A helical minibinder against a bacterial plasmid maintenance system killer protein

The starting design is an 80-residue minibinder that rests three helices and a loop against its target, a bacterial plasmid maintenance system killer protein.

Target sequence: MTIRGFAREEVRRFFEAGAVPRRAGWASAAGVVARKLDLLDYAHALADLRSPPGNRLERMKGNLRGMHSIRVNDQWRVVFRWTEAGPVEVDVVDYH

Starting design: DPEVRFYRLHLERLAAAADEVGGEDADEDSEDFLPYYREIKRWLEENPDASAEELAAALKSFMQGMLQHRKNVEAERRRR

Computed backbone of the complex, before any changes:
Amino acid sequence: MTIRGFAREEVRRFFEAGAVPRRAGWASAAGVVARKLDLLDYAHALADLRSPPGNRLERMKGNLRGMHSIRVNDQWRVVFRWTEAGPVEVDVVDYH
Amino acid sequence: DPEVRFYRLHLERLAAAADEVGGEDADEDSEDFLPYYREIKRWLEENPDASAEELAAALKSFMQGMLQHRKNVEAERRRR
């Protein structure tokens, strides 16, 4: 299911055009972020993201209830809301 | 033209992983995906003038293979 929306424009621009945000804390992990976003963009169902297991697919809690995340590294995760039409509110967040 | 740029960008970022495996801790499953990254790199070298349609089909095929990796491994084992 293709990504239907991003929570932050800088993530959308990075995904679609390759512009690494200069002030992004995840700039050194940009290659991994791009590959995780590609997995998210091509997943047919939420369960597909359990593979590969390094994704550490997690259901979020608290103020992120209803969202999920997959791991970029020990500090960063890609977060998203899974909908019937595809992922929305896609972002890269600090999660350490 | 814009479609070629889009799909080529994505394939090139995947192909770059072939040279990064072992150095990045953020992609813990990179050994499992290394054959896919190498194949993408080779495909791009063999298809420098690929159309947007060809690039899109290649990206889809590679991504589906990586997302279904464990199923593909199990299917190969059963054929033996």

From the binder's first helix, His10 and Arg13 hydrogen-bond to the target backbone around Phe15, while Leu14, Ala17 and Glu20 gather around target Arg35. The following loop and the start of the second helix are acidic and reach the target's Pro52, Gly54, Arg56 and Arg71. The third helix lays Leu59, Lys60, Met63 and Leu67 against target Tyr42. All structures and changes in binding described here are computed predictions, and none has been checked by measurement. Each variant is made from the best design so far, the incumbent, and compared with it.

Met63Phe alters a third-helix methionine that lies against target Asp38, Leu39 and Tyr42. The variant is predicted to bind far more weakly. Phenylalanine reaches the same residues, but the binder's Leu59 and Lys60 both lose Tyr42, which suggests that the rigid ring props the helix away from the surface.

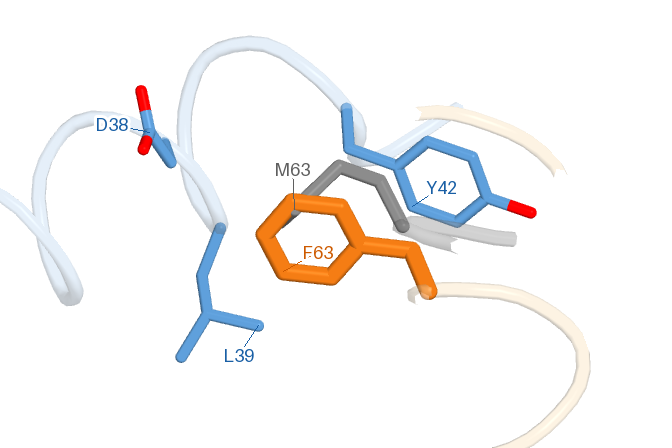
Met63Phe beside target Asp38, Leu39 and Tyr42, with the old side chain in gray, the new one in orange and target residues in blue. Only one of the repeated predictions is pictured each time, with dashes for its possible hydrogen bonds; the text counts only contacts that most of the models share.

In the first helix, Leu9Met replaces a leucine that touches target Ala17 and Gly18. Predicted binding is essentially unchanged, and the starting design stays. Methionine keeps those contacts and adds target Glu16, so a flexible nonpolar chain of similar size seems to do the same job.

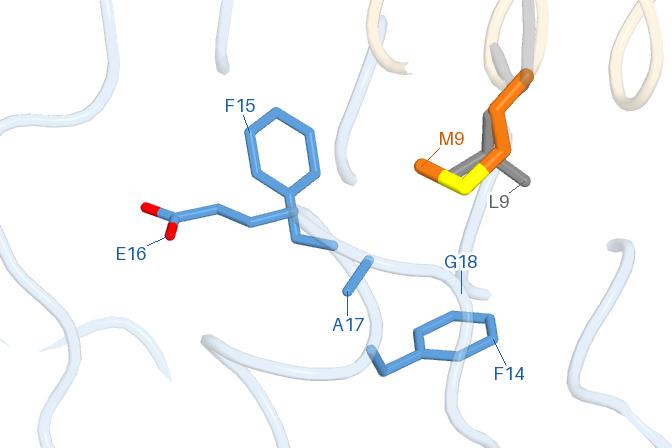
Leu9Met with the target stretch from Phe14 to Gly18.

Arg70Ala shortens a third-helix arginine that only grazes target Ser51. This mutation is predicted to boost binding, and the variant becomes the incumbent. Alanine sits against both Ser51 and Pro52 of the target. A methyl group probably fits this loop more snugly than a long, charged chain that had no salt bridge to the target.

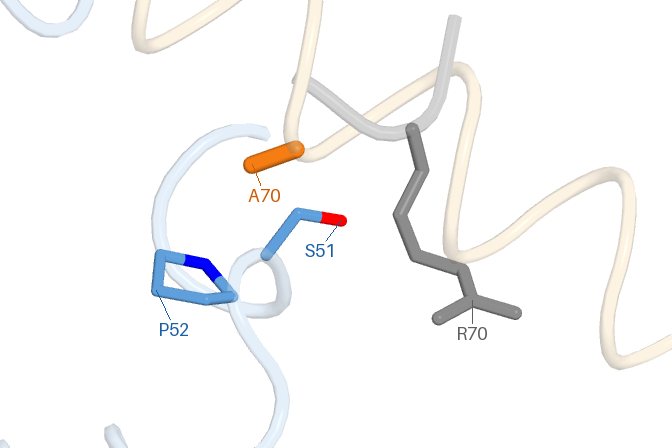
Arg70Ala near target Ser51 and Pro52, with the old binder overlaid on the new pose.

Leu14Arg puts a charge in the first helix, where leucine leans on target Arg35. The modelled interaction gets much weaker. No reliable bound arrangement emerges, so new contacts cannot be described, but repulsion between neighboring arginines is a plausible cause.

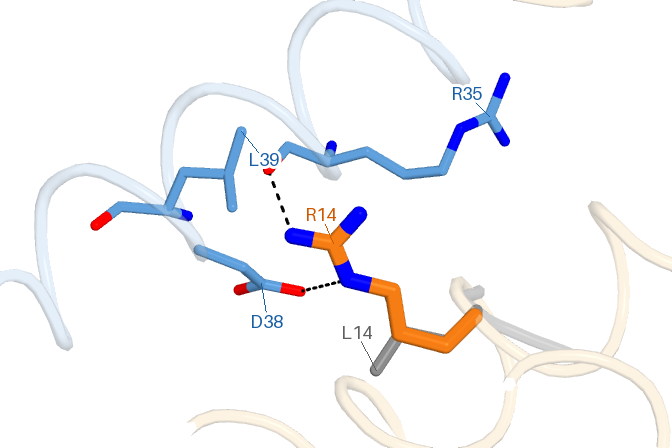
Leu14Arg with target Arg35, Asp38 and Leu39.

Leu14Met exchanges the same leucine, against target Arg35, for an unbranched nonpolar chain. The variant underperforms in silico. Methionine still meets Arg35, and binder His10 gains packing against target Asp38, but binder Asp27 leaves target Val32 and binder Glu28 loses its salt bridge to target Arg71. Leucine's shape may help seat the binder so that its loop stays within reach.

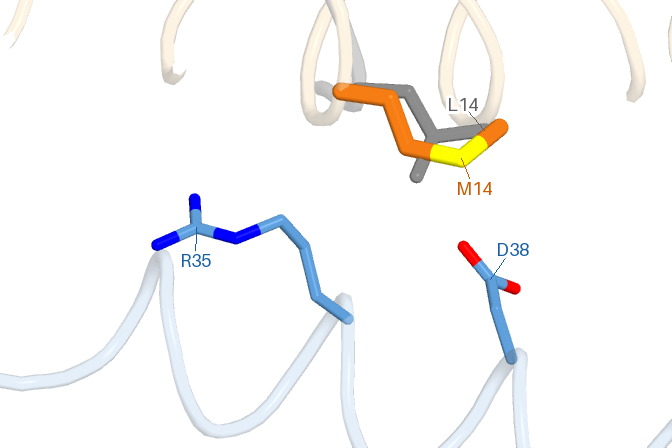
Leu14Met beside target Arg35 and Asp38.

Met63His places a polar ring where methionine covers target Asp38, Leu39 and Tyr42. It is predicted to diminish binding. Histidine retains Asp38 and Tyr42 but misses Leu39, and binder Leu67 shifts from Leu39 and Tyr42 to target Asp48. Poorer coverage of this hydrophobic patch is the likely cost, and again a ring here unsettles nearby packing.

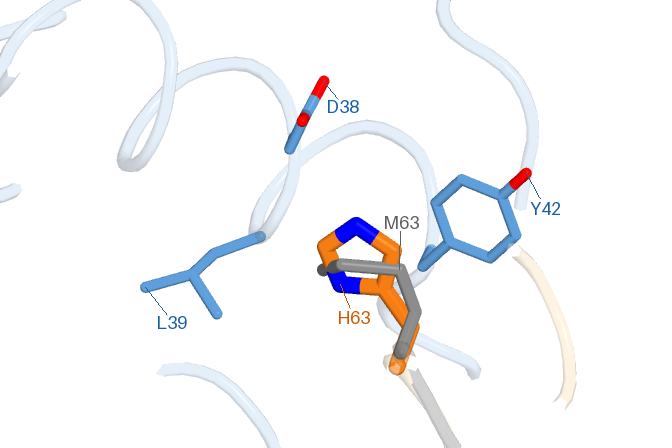
Met63His with target Asp38, Leu39 and Tyr42.

Asp27Asn neutralizes a loop residue that, in the incumbent, touches target Val32 and forms salt bridges with target Arg35 and Lys36. The modelled interaction holds about level, and the mutation is not kept. Asparagine only brushes target Val32, Lys36 and Val72. The salt bridges may be worth little overall, as is common when water competes for the charges.

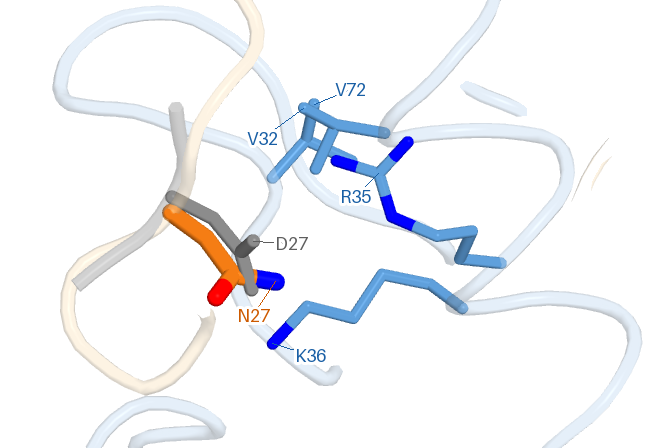
Asp27Asn among target Val32, Arg35, Lys36 and Val72.

His10Leu changes a first-helix histidine that rests on target Phe15 and hydrogen-bonds to both its backbone and target Asp38. The variant is predicted to bind much more weakly. Leucine still touches Phe15 but can make neither bond. Binder Glu28 also loses target Arg71, and binder Leu59 and Lys60 lose target Tyr42. New contacts from binder Arg13 to Phe15 and from binder Glu74 to target Ser51 do not compensate, suggesting that the histidine's bonds position much of the interface.

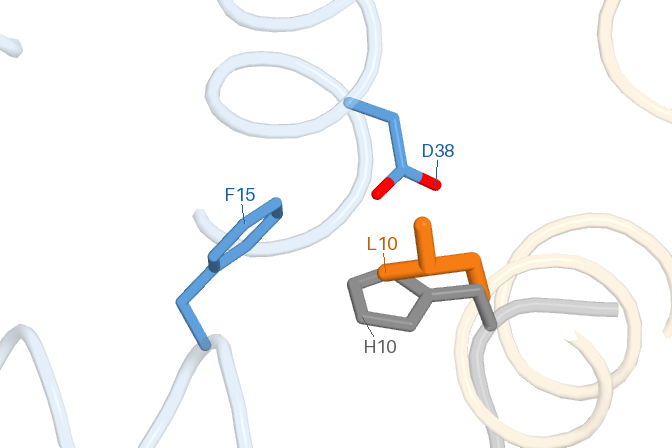
His10Leu next to target Phe15 and Asp38.

Lys71Tyr replaces a third-helix lysine that lies against target Asp48 and pairs with its charge. The variant performs about as well as the incumbent in silico, and lysine stays. Tyrosine makes only glancing contact with target Ser51, so this salt bridge also appears dispensable.

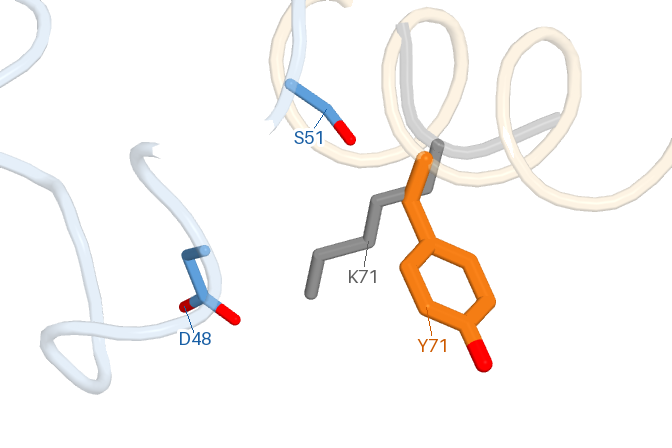
Lys71Tyr with target Asp48 and Ser51.

His10Trp substitutes a larger ring system for the histidine bonded to target Asp38 and the Phe15 backbone. The mutation is predicted to diminish binding sharply, and the binder's placement becomes too uncertain to assign contacts. Tryptophan has a single ring nitrogen and considerably more bulk, so it probably cannot reproduce histidine's bonding geometry.

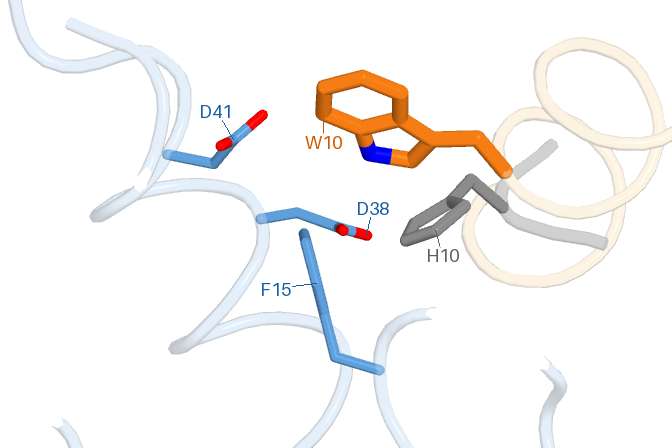
His10Trp near target Phe15, Asp38 and Asp41.

In the binder's loop, Glu28Phe swaps out a glutamate that touches target Gly54 and forms salt bridges with target Arg56 and Arg71. Predicted binding hardly moves, leaving the incumbent in place. Phenylalanine lies against Arg71, and the favorable contact between an aromatic ring and an arginine may offset the lost charge pairs.

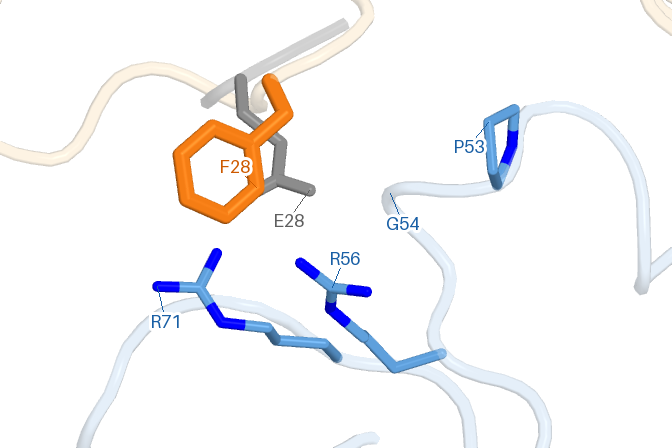
Glu28Phe with target Pro53, Gly54, Arg56 and Arg71.

Phe6Tyr adds a hydroxyl to a first-helix ring that contacts target Phe15 and Glu16. The variant is predicted to bind more tightly and becomes the incumbent, carrying Arg70Ala with it. Tyrosine rests on Glu16 alone, and binder Lys71 loses its packing against target Asp48, though their salt bridge remains. These contacts do not explain the gain.

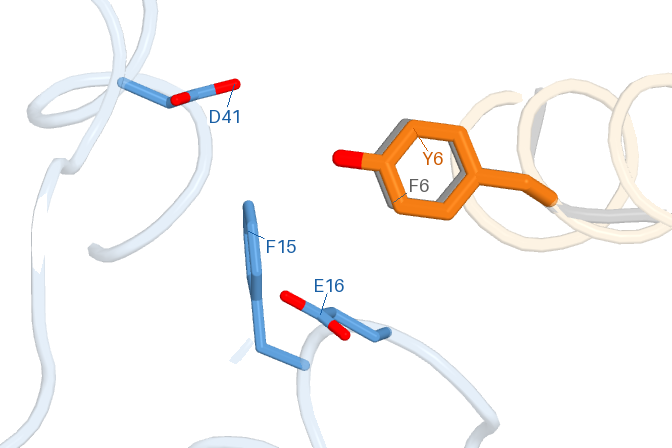
Phe6Tyr beside target Phe15, Glu16 and Asp41.

Leu9Phe introduces an aromatic ring where leucine meets target Ala17 and Gly18. It underperforms in silico by a wide margin. The ring adds target Glu16, binder Arg13 gains packing on target Phe15, and binder Asp29 gains a salt bridge to target Lys36 and packing on Gly54. However, binder His10 loses its bond to target Asp38, and binder Leu14 and Glu28 part from target Arg35 and Arg71, respectively. The stiff, bulky ring seems to shift the binder, trading valuable contacts for lesser ones.

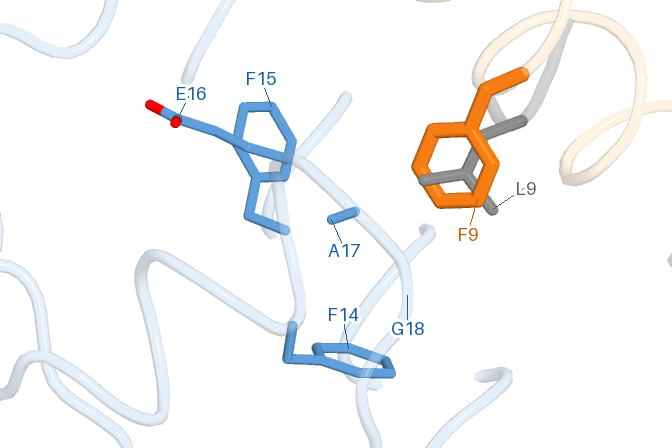
Leu9Phe along target residues Phe14 to Gly18.

Met63Val puts a short, branched side chain in place of the methionine on target Asp38, Leu39 and Tyr42. The modelled interaction is about as strong as before, and methionine is retained. Valine keeps Leu39 and Tyr42, and binder Gln64 now touches Tyr42 too. Together with the phenylalanine and histidine results, this suggests that aliphatic character matters more here than length.

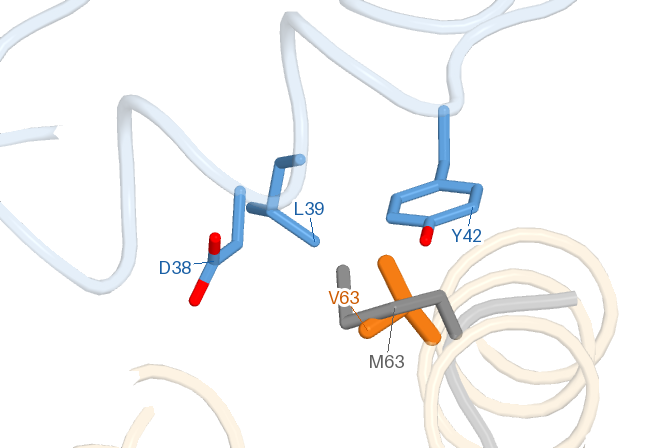
Met63Val with target Asp38, Leu39 and Tyr42.

Asp25Gly removes a loop side chain that skims target Ser28, Val32 and Arg35. No appreciable change in binding is predicted, so the incumbent stands. Glycine remains in faint contact with Val32 and Arg35, implying that the aspartate contributes little.

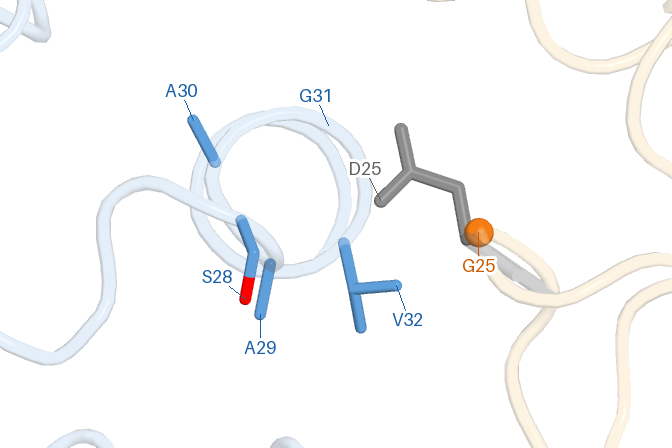
Asp25Gly beside the target stretch from Ser28 to Val32.

Glu76Ala lies near the end of the third helix, where glutamate has no lasting contact with the target. The variant roughly matches the incumbent in silico and is not carried forward. Alanine finds no partner either, presumably because the position is too far from the interface.

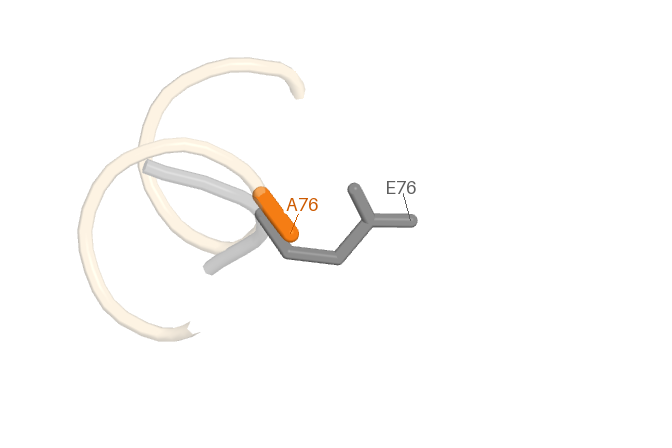
Glu76Ala, with no target residue near enough to be drawn.

Tyr6Val trades the ring resting on target Glu16 for a small, branched group. The modelled interaction gets weaker. Valine scarcely reaches Glu16, so lost packing is the likely reason, and its modest tendency to form helices may contribute.

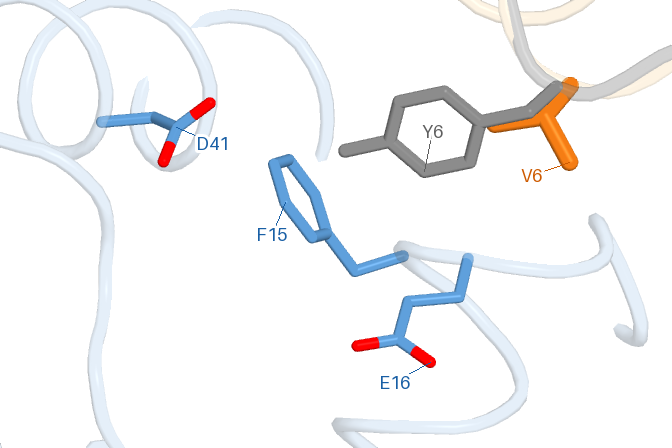
Tyr6Val with target Phe15, Glu16 and Asp41.

Leu59His changes a third-helix leucine that sits against target Tyr42. This variant is predicted to bind more weakly. Histidine leaves Tyr42 and only grazes target Asp38, while binder His10 loses its hydrogen bond to that aspartate. The polar ring probably both gives up hydrophobic packing and disturbs the neighboring polar site.

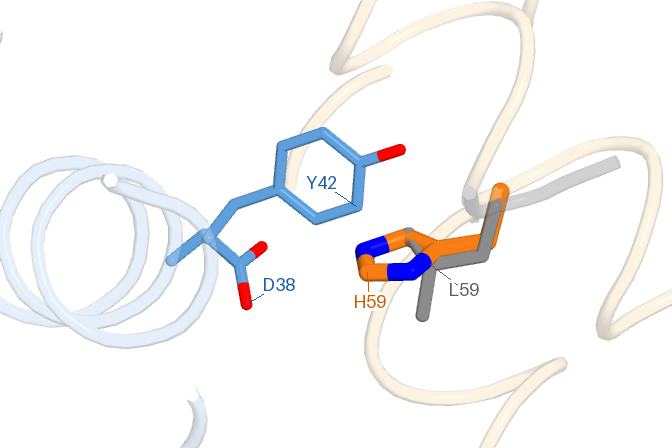
Leu59His near target Asp38 and Tyr42.

The best design overall combines Phe6Tyr and Arg70Ala. It is predicted to bind far more tightly than the starting design, and its interface is modelled with confidence.

Final design: DPEVRYYRLHLERLAAAADEVGGEDADEDSEDFLPYYREIKRWLEENPDASAEELAAALKSFMQGMLQHAKNVEAERRRR

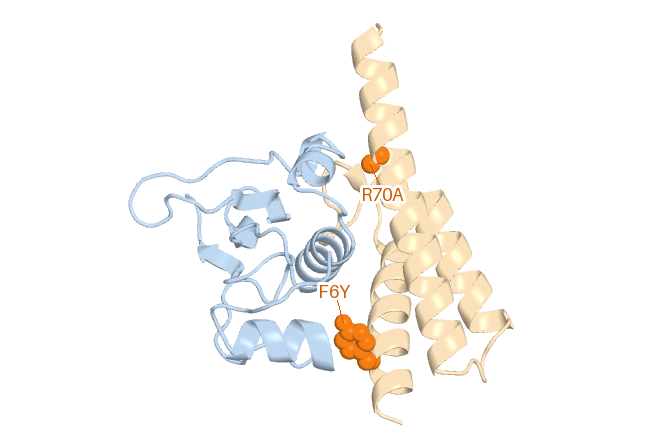
The whole final complex, with the target in pale blue, the binder in pale orange and the side chains changed by Phe6Tyr and Arg70Ala as orange spheres.

Against this target, the predictions favor a closely fitted first helix. Binder position 10 calls for histidine, which bonds to target Asp38 and the Phe15 backbone. Position 14 prefers leucine against target Arg35, position 9 accepts leucine or methionine, and position 6 does best with tyrosine on target Glu16. Binder Arg13 and Glu20 also make polar contacts, but their importance is untested.

On the third helix, the predictions favor aliphatic side chains over the patch formed by target Leu39 and Tyr42, with leucine at 59 and methionine or valine at 63, along with a small alanine at 70 against target Ser51 and Pro52. The charges at binder positions 25, 27, 28, 71 and 76 can each be removed singly with little predicted effect. The substitutions to avoid are a bulky ring at 9, rings at 59 or 63, a positive charge at 14, and anything at 10 that sacrifices the histidine's hydrogen bonds.